# Shaping a nanobody against a SIR2 family deacetylase

The site on this NAD-dependent protein deacetylase, a SIR2 family enzyme from Eubacteriales, posed a problem of mixed chemistry. Its helices and loops presented aromatic rings, prolines and aliphatic side chains alongside glutamate and lysine. A binder had to cover the nonpolar surface while leaving those charges either paired or solvated.

Target sequence: MLDIGRDISDSDFILIGLGEEWESCEMTEELQAAYEKLRKQIENRDYFVVTTVMDGWIHKMGFDNKRIVAPCGNWNYMQCKAACCPDIWMKGEGIGEVCPKCGAPLVENTVESKPYVETGYLSQWQIYMSWLQKSLNRKLLLLELGVGFRTPTVIRWPFEKTAYLNLKSRLYRVHEKLFQIPDNLEDRGISVPVNSVEWTLSV

Starting nanobody: QVQLVESGGGLVQVGGSLRLSCVVSGSSLFFASMGWYRQAPGKRREMVADIFFLGITEYAGSVKGRFTISRDNAKKTSYLQMNNVKPEDTGVYYCRLLKFGEYWGQGTQVTVSS

Predicted structure:
């Protein structure tokens, strides 16, 4: 097992994929400690976080919010059920029960709401793409933390493609069960068959 | 609702060219993968070309060098430029979008005549 601390210090860019093993309805002491540990390891580095997690906790754990993109949505925001407009609203900020434009109910702003209002992440995705393009000829550490197949187009498959294209990159895939990496990455892909919250606390 | 509409199919002579288009409604193309697949009578649907985020492309060996996939995210459109077509290219061509799920168009017929 390679030393993740050395790989962090040797990289120019760090890309975190945060996945389903971290999703929780409630903040626990264990999860909070894991977020704190991760933040301290990367806060002085040039990093970006892509997440499929919809609970919104990462935005409250001291990370630079301009370096986070969450395409699958956030349980703390609401959208029109009919997606009649691009607006989203934070829960508890004077919002009523219905869309002020069309009168349809308000529902959570996540991919589970069909149709889904995507405006909550689009600007951050463009920032992410610009950041990722800067990294393509540089030493890039890709770290998947508990990423499964719930929405593989957001992290799992793009990280594999990015690692394939960037020969100066390393990909860690940390997951209790879904840790397998395609053979085309050869020795640049490292499978870690451990729950990623537990792993983060142990390293 | 996400919908994919193919156009540009039809009859083309061997060695000729044809351009297929796929317009997506109900979704942005951010981080999406798009592809073109085809099905000849009595055969399974097969990949022809895929284009991933960042513009990375992949092609079936049988079309490499002859077909080009591209995308225009602003127009929410994927294109398949088919050059130097062969009788083996005959079939129904389907557009596919992978994003939060997998979505398919209804297909457009391409017939290569000798």
């Amino acid at each position: 097992m390679l030393d993740i601390g050395r790989d962090i210090s040797d990289s120019d860019f760090i890309l975190i994929g945060l996945g389903e093993e971290w999703e929780s309805c409630e903040m626990t002491e264990e999860l909070q400690a894991a977020y704190e540990k991760l933040r301290k390891q990367i806060e002085n580095r040039d990093y970006f976080v892509v997440t499929t997690v919809m609970d919104g906790w990462i935005h409250k754990m001291g990370f630079d919010n301009k370096r986070i993109v969450a395409p699958c949505g956030n349980w703390n925001y609401m959208q029109c059920k009919a997606a009649c407009c691009p607006d989203i609203w934070m829960k508890g900020e004077g919002i009523g029960e219905v869309c002020p434009k069309c009168g349809a109910p308000l529902v959570e702003n996540t991919v589970e709401s069909k149709p889904y209002v995507e405006t909550g992440y689009l600007s951050q995705w463009q920032i992410y793409m610009s950041w990722l393009q800067k990294s393509l000829n540089r030493k890039l550490l890709l770290l998947e933390l508990g990423v499964g197949f719930r929405t593989p187009t957001v992290i799992r498959w793009p990280f594999e493609k990015t690692a394939y294209l960037n020969l100066k990159s390393r990909l860690y895939r940390v997951h209790e069960k879904l840790f397998q990496i395609p053979d085309n990455l050869e020795d640049r892909g490292i499978s870690v068959p451990v729950n990623s919250v537990e792993w983060t606390l142990s390293v | 609702q996400v919908q994919l509409v193919e156009s540009g199919g039809g009859l083309v002579q061997v060695g000729g060219s044809l351009r297929l288009s796929c317009v997506v409604s109900g979704s942005s193309l951010f981080f999406a993968s798009m592809g073109w697949y085809r099905q000849a009578p009595g055969k399974r649907r097969e990949m022809v070309a895929d284009i991933f985020f960042l513009g990375i492309t992949e092609y079936a060996g049988s079309v490499k060098g002859r077909f080009t996939i591209s995308r225009d995210n602003a127009k929410k459109t994927s294109y398949l430029q088919m050059n130097n077509v062969k009788p083996e290219d005959t079939g129904v061509y389907y557009c596919r979008l992978l994003k939060f799920g997998e979505y398919w168009g209804q297909g457009t017929q391409v017939t290569v005549s000798s």

Numbering is sequential along each chain, with no antibody scheme applied. All structures and binding effects were computed, and none was measured.

In the starting model, the nanobody's CDR1 lay against target Trp125, CDR2 reached target Met129, Lys161 and Leu165, and CDR3 met the loops bearing target Pro71 and Glu118. Each new design was built on the best design so far.

## S27A

The CDR1 mutation S27A left predicted binding unchanged. Both serine and alanine only grazed target Glu118, so the hydroxyl seemed to contribute little. The mutation was not kept.

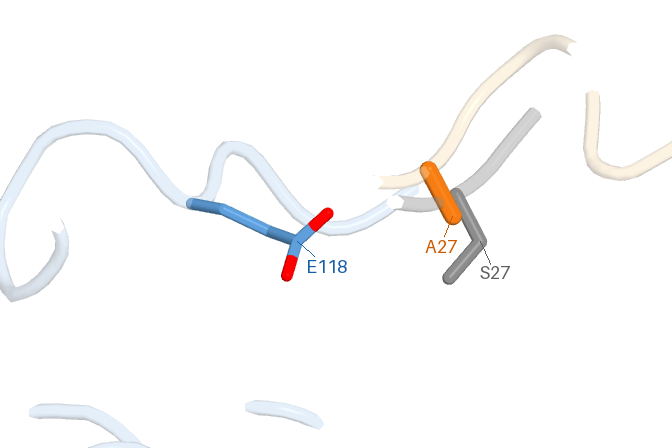
S27A beside target Glu118, with the old side chain gray, the new one orange and target residues blue. Here and below, any dashes link polar atoms that lie close in one sampled model; the text goes by what most predictions agree on, which may be fewer bonds.

## M34I and I56F

Combining M34I in CDR1 with I56F in CDR2 made no appreciable difference to predicted binding. Neither side chain at binder position 34 steadily touched the target, and Phe56 rested on target Leu165 as isoleucine had. Binder Phe53 lost target Leu132. The starting design stayed.

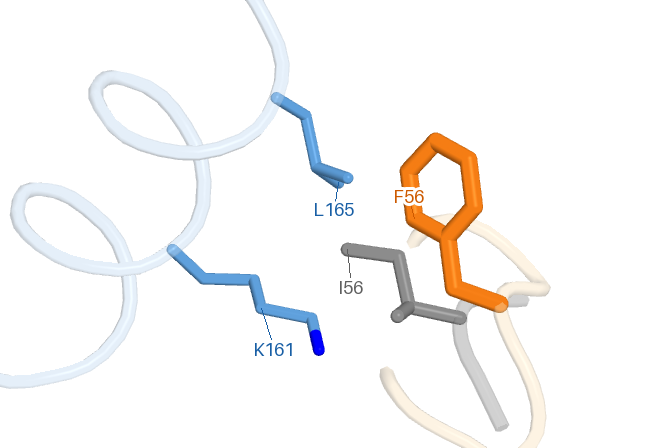
I56F near target Lys161 and Leu165.

## F52W and L98Q

With F52W in CDR2 and L98Q in CDR3, predicted binding was essentially unchanged. Binder Trp52 kept target Lys161 and added Trp157, while binder Gln98 settled against target Thr153 and Trp157, which leucine had only brushed. Binder Phe53 also gained target Trp125. The extra contact brought no net benefit, and the pair was dropped.

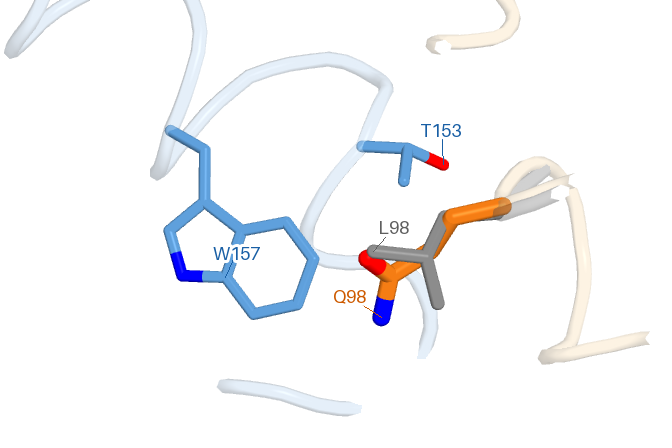
L98Q beside target Thr153 and Trp157.

## F53N

F53N, in CDR2, was predicted to diminish binding. The phenyl ring had covered target Met129, Leu132 and Pro158, whereas asparagine merely skimmed Trp125 and Met129. A short, polar amide was probably a poor match for this nonpolar patch.

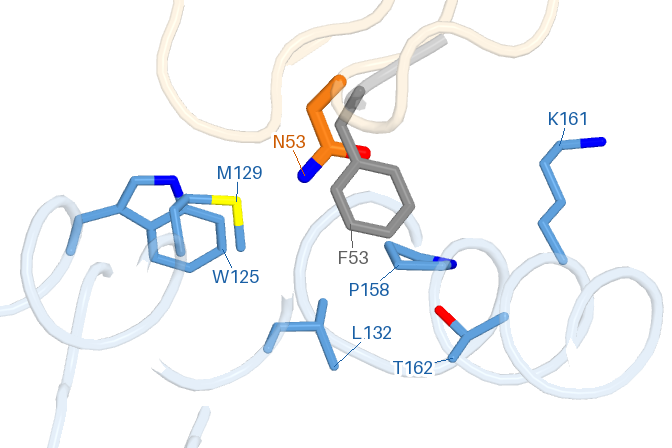
F53N among target Trp125, Met129, Leu132 and Pro158.

## E58K

The CDR2 charge reversal E58K improved predicted binding. Binder Glu58 had formed a salt bridge with target Lys161, and the new lysine found no lasting partner. Elsewhere, binder Phe100 gained target Tyr121. Exposed salt bridges often barely repay their desolvation cost, but these contacts did not clearly explain the gain. E58K was carried forward.

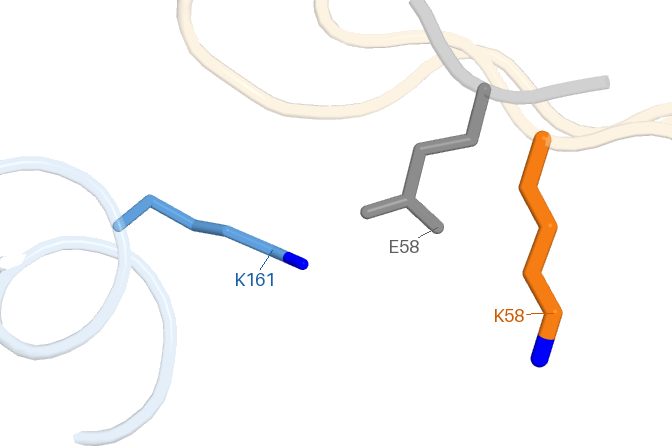
E58K near target Lys161.

## I56Y and L98E

Together, I56Y and L98E greatly reduced predicted binding. Binder Tyr56 retained isoleucine's contacts with target Lys161 and Leu165. Binder Leu98 had by now settled on target Thr153 and Trp157, but glutamate kept only Trp157, and binder Phe53 lost target Leu132. Partly burying a carboxylate may have been costly, although neither mutation was tested alone.

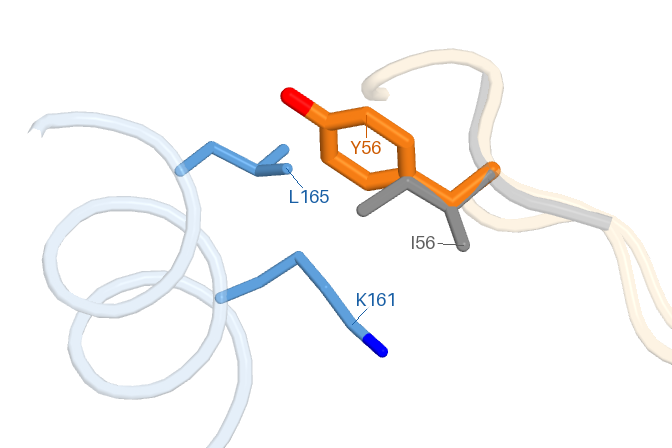
I56Y beside target Lys161 and Leu165.

## F30I and F100H

Pairing F30I in CDR1 with F100H in CDR3 was predicted to diminish binding sharply. Binder Phe30 had lain against target Leu122, Trp125 and Gln126, and binder Phe100 among target Pro71, Cys72, Val111, Tyr116, Tyr121 and Thr151. The variant could not be placed reliably, so its contacts were unknown, and either mutation could have been responsible.

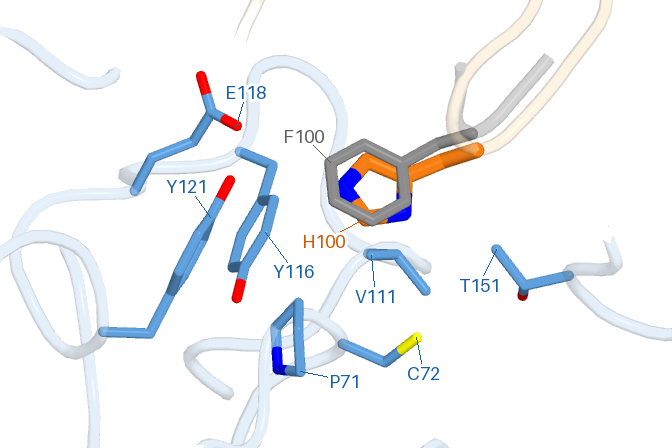
F100H among target Pro71, Cys72, Val111, Tyr116 and Tyr121.

## F53I

F53I reduced predicted binding. Of the ring's target partners, isoleucine held Pro158 but lost Met129 and Leu132. Binder Leu54 picked up target Leu132, while binder Phe30 and Phe100 lost target Gln126 and Tyr121, respectively. Taken with F53N, this suggested that the patch needed the ring's reach as well as its hydrophobicity.

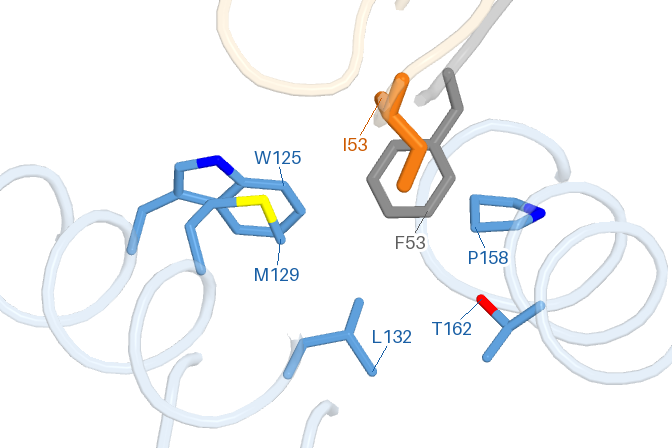
F53I among target Trp125, Met129, Leu132 and Pro158.

## F52S

With F52S, predicted binding was much reduced. Binder Phe52 had leaned on target Lys161, whereas serine made no stable contact. Binder Phe53 also lost target Leu132, and binder Phe100 lost target Tyr121. Since tryptophan had been tolerated in an earlier pair, a large ring here may both cover the lysine's aliphatic stem and brace neighbouring binder residues.

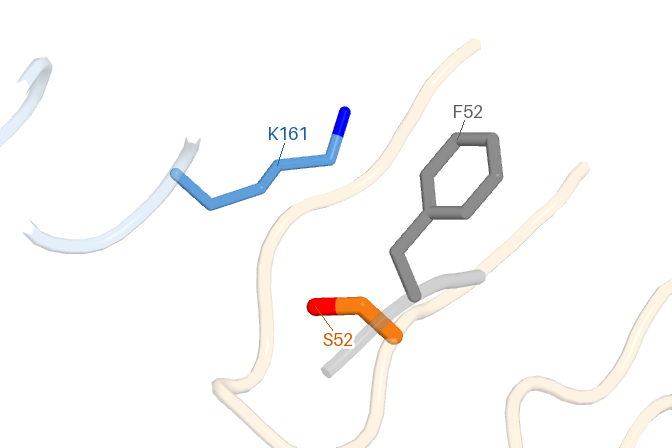
F52S beside target Lys161.

## K99A

The CDR3 mutation K99A was predicted to diminish binding severely. Binder Lys99 had made a salt bridge to target Glu118, a hydrogen bond to Tyr121 and a backbone hydrogen bond to Thr153. No trustworthy complex emerged with alanine. Loss of the lysine's charged, hydrogen-bonding tip was the likely cause.

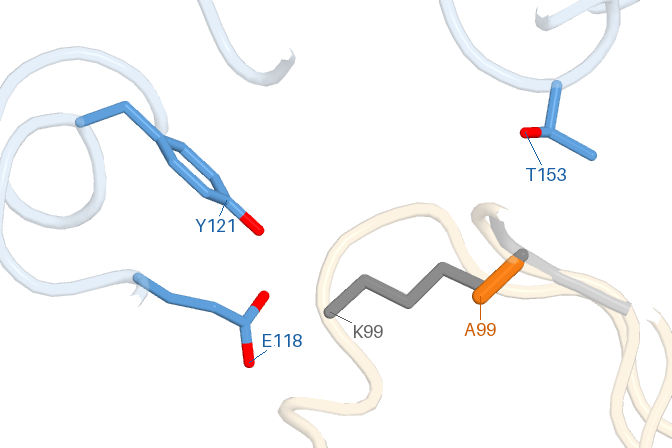
K99A laid onto the earlier design's pose, with target Glu118, Tyr121 and Thr153.

## F31L

F31L, in CDR1, left predicted binding about the same. Leucine kept target Pro71, Tyr121 and Trp125 but gave up Thr153 and Val154. Binder Phe52 gained target Pro158 and binder Leu54 gained target Met129 and Leu132, while binder Phe53 and Phe100 lost target Leu132 and Cys72, respectively. These shifts may have cancelled out, and Phe31 stayed.

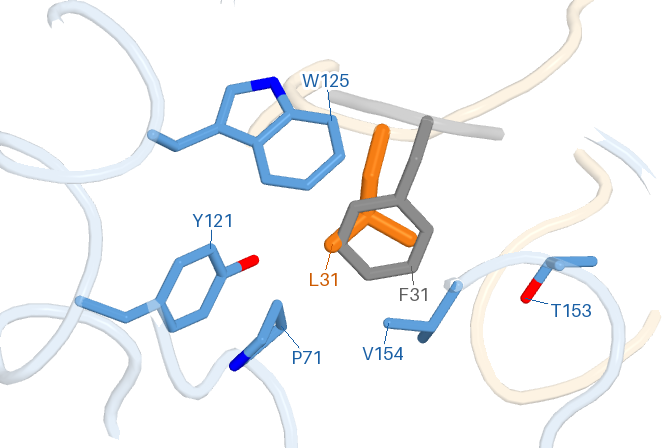
F31L among target Pro71, Tyr121, Trp125, Thr153 and Val154.

## L54Y

The CDR2 mutation L54Y reduced predicted binding. Leucine had touched target Leu165. Tyrosine instead met target Leu132, Pro158 and Lys161, hydrogen bonding to Thr162 and the Pro158 backbone. Binder Ser27 gained a hydrogen bond to target Glu118, and binder Phe53 lost target Leu132. This apparently richer interface did not explain the decline.

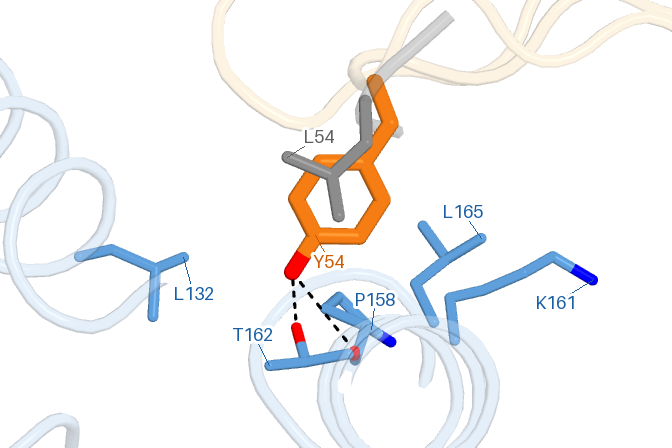
L54Y among target Leu132, Pro158, Lys161, Thr162 and Leu165.

## A32F

A32F, in CDR1, was predicted to boost binding. Alanine had made no consistent contact, but the ring reached target Thr153, Trp157 and Pro158, probably covering unused nonpolar surface. Its neighbours adjusted: binder Phe30 traded target Leu122 and Gln126 for Thr153 and Val154, binder Phe31 lost target Pro71, and binder Phe53 gained target Lys161. A32F joined E58K in the best design so far.

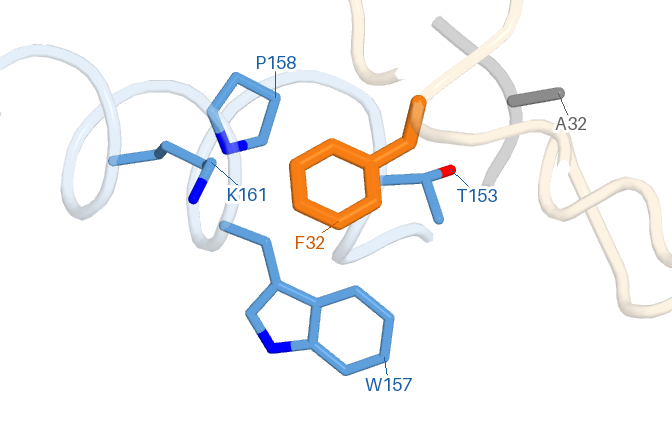
A32F beside target Thr153, Trp157, Pro158 and Lys161.

## F32Y

After F32Y, predicted binding was unchanged. Tyrosine covered the same target residues, Thr153, Trp157 and Pro158, although binder Phe30 lost target Thr153. The ring appeared to be what mattered, with the hydroxyl simply tolerated. Phe32 was retained.

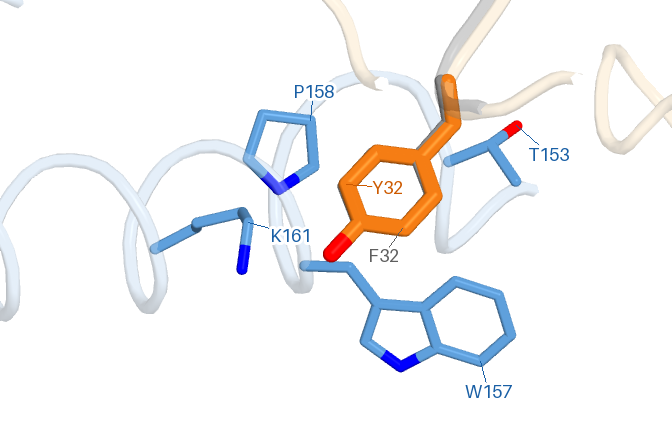
F32Y beside target Thr153, Trp157, Pro158 and Lys161.

## F52S alongside Phe32

F52S, now made with binder Phe32 present, strongly reduced predicted binding. It removed the ring that had rested on target Lys161, and this time the nanobody had no dependable placement. The added CDR1 ring evidently could not stand in for Phe52.

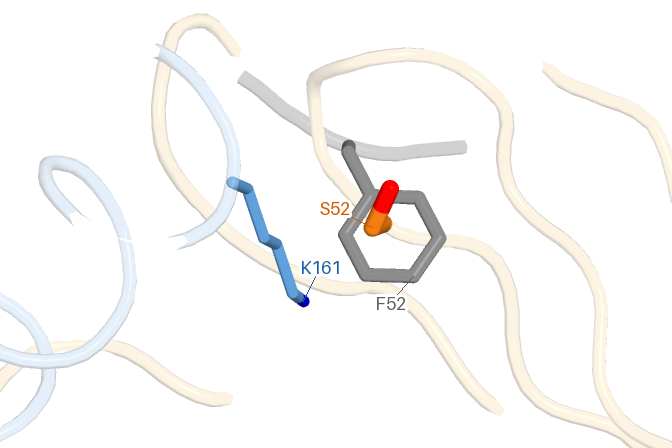
F52S near target Lys161.

## S28I and M34I

The CDR1 pair S28I and M34I improved predicted binding. Binder Ser28 had hydrogen bonded to target Glu118 and Tyr121 and touched Leu122, yet Ile28 held no steady contact. Binder position 34 stayed off the interface. The contacts did not account for the gain, which might reflect a changed loop conformation. M34I had appeared in a neutral pair earlier, but neither mutation was isolated. Both were carried forward.

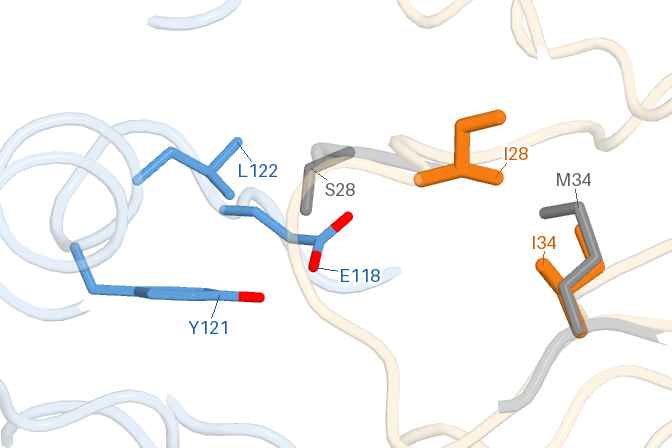
S28I and M34I, with target Glu118, Tyr121 and Leu122.

## F30K and K99I

F30K together with K99I was predicted to diminish binding greatly. Binder Phe30 had covered target Tyr121, Trp125, Thr153 and Val154, and binder Lys99 had paired with target Glu118. The variant's position on the target was uncertain. Putting a charge on a largely nonpolar patch and removing the salt bridge could each have hurt.

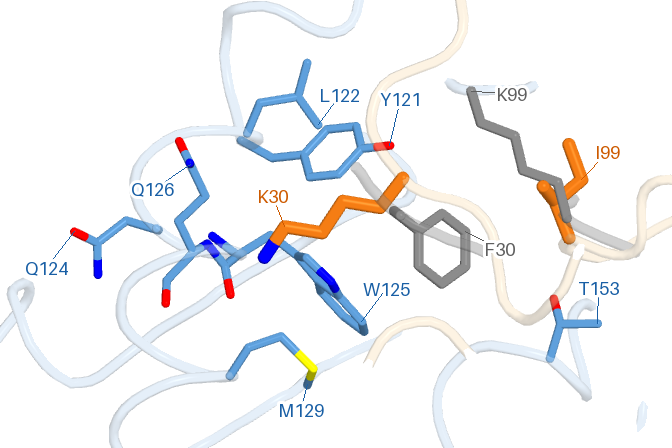
F30K and K99I laid onto the earlier design's pose, with target Tyr121, Trp125 and Thr153.

## F100H

On its own, F100H sharply reduced predicted binding. The phenyl ring had nestled among target Pro71, Cys72, Val111, Tyr116, Tyr121, Thr151 and Val154, and no reliable arrangement was found with histidine. The smaller, more polar imidazole probably suited this pocket poorly, which could also explain the earlier result with F30I.

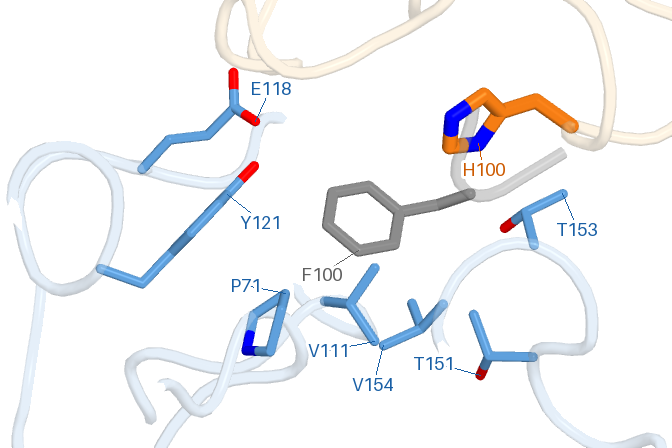
F100H laid onto the earlier design's pose, with target Pro71, Val111, Tyr121, Thr151 and Val154.

## S28I, A32F, M34I and E58K combined

The best design overall carried S28I, A32F, M34I and E58K. Its predicted binding was greatly improved over the start, and its interface was modelled with confidence.

Final sequence: QVQLVESGGGLVQVGGSLRLSCVVSGSILFFFSIGWYRQAPGKRREMVADIFFLGITKYAGSVKGRFTISRDNAKKTSYLQMNNVKPEDTGVYYCRLLKFGEYWGQGTQVTVSS

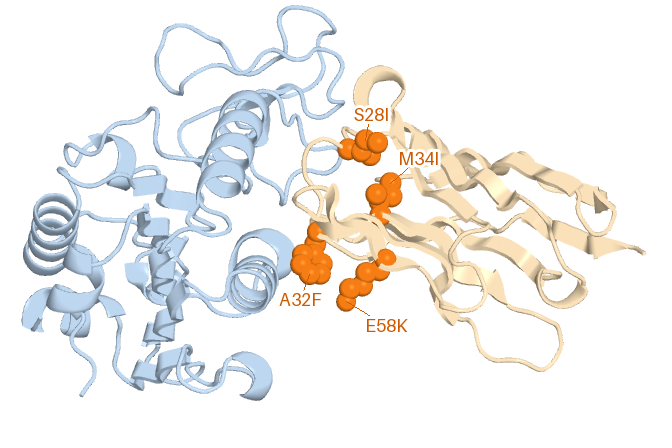
The whole final complex, with the target pale blue, the binder pale orange and side chains that differ from the start as orange spheres.

## What this target wants from a binder

The predictions favored a spread of aromatic rings supported by a well-placed charge. In CDR3, that meant phenylalanine at binder position 100, in the pocket around target Pro71 and Tyr116, and lysine at 99, opposite target Glu118. In CDR2, it meant a large ring at 52 against target Lys161 and phenylalanine at 53 over target Met129 and Pro158. In CDR1, phenylalanine or tyrosine at 32 suited the surface around target Trp157. Binder Phe30 and Leu98 also lined the interface, but were only ever changed in pairs.

The models tolerated alanine at binder position 27 and leucine at 31, and preferred lysine to glutamate at 58 and the isoleucine pair at 28 and 34, though none of those preferred residues steadily touched the target. They disfavored shrinking the rings at 52 or 53, histidine at 100, losing Lys99, tyrosine at 54 and, less certainly, glutamate at 98. Extra contacts or hydrogen bonds alone were a poor guide to predicted binding.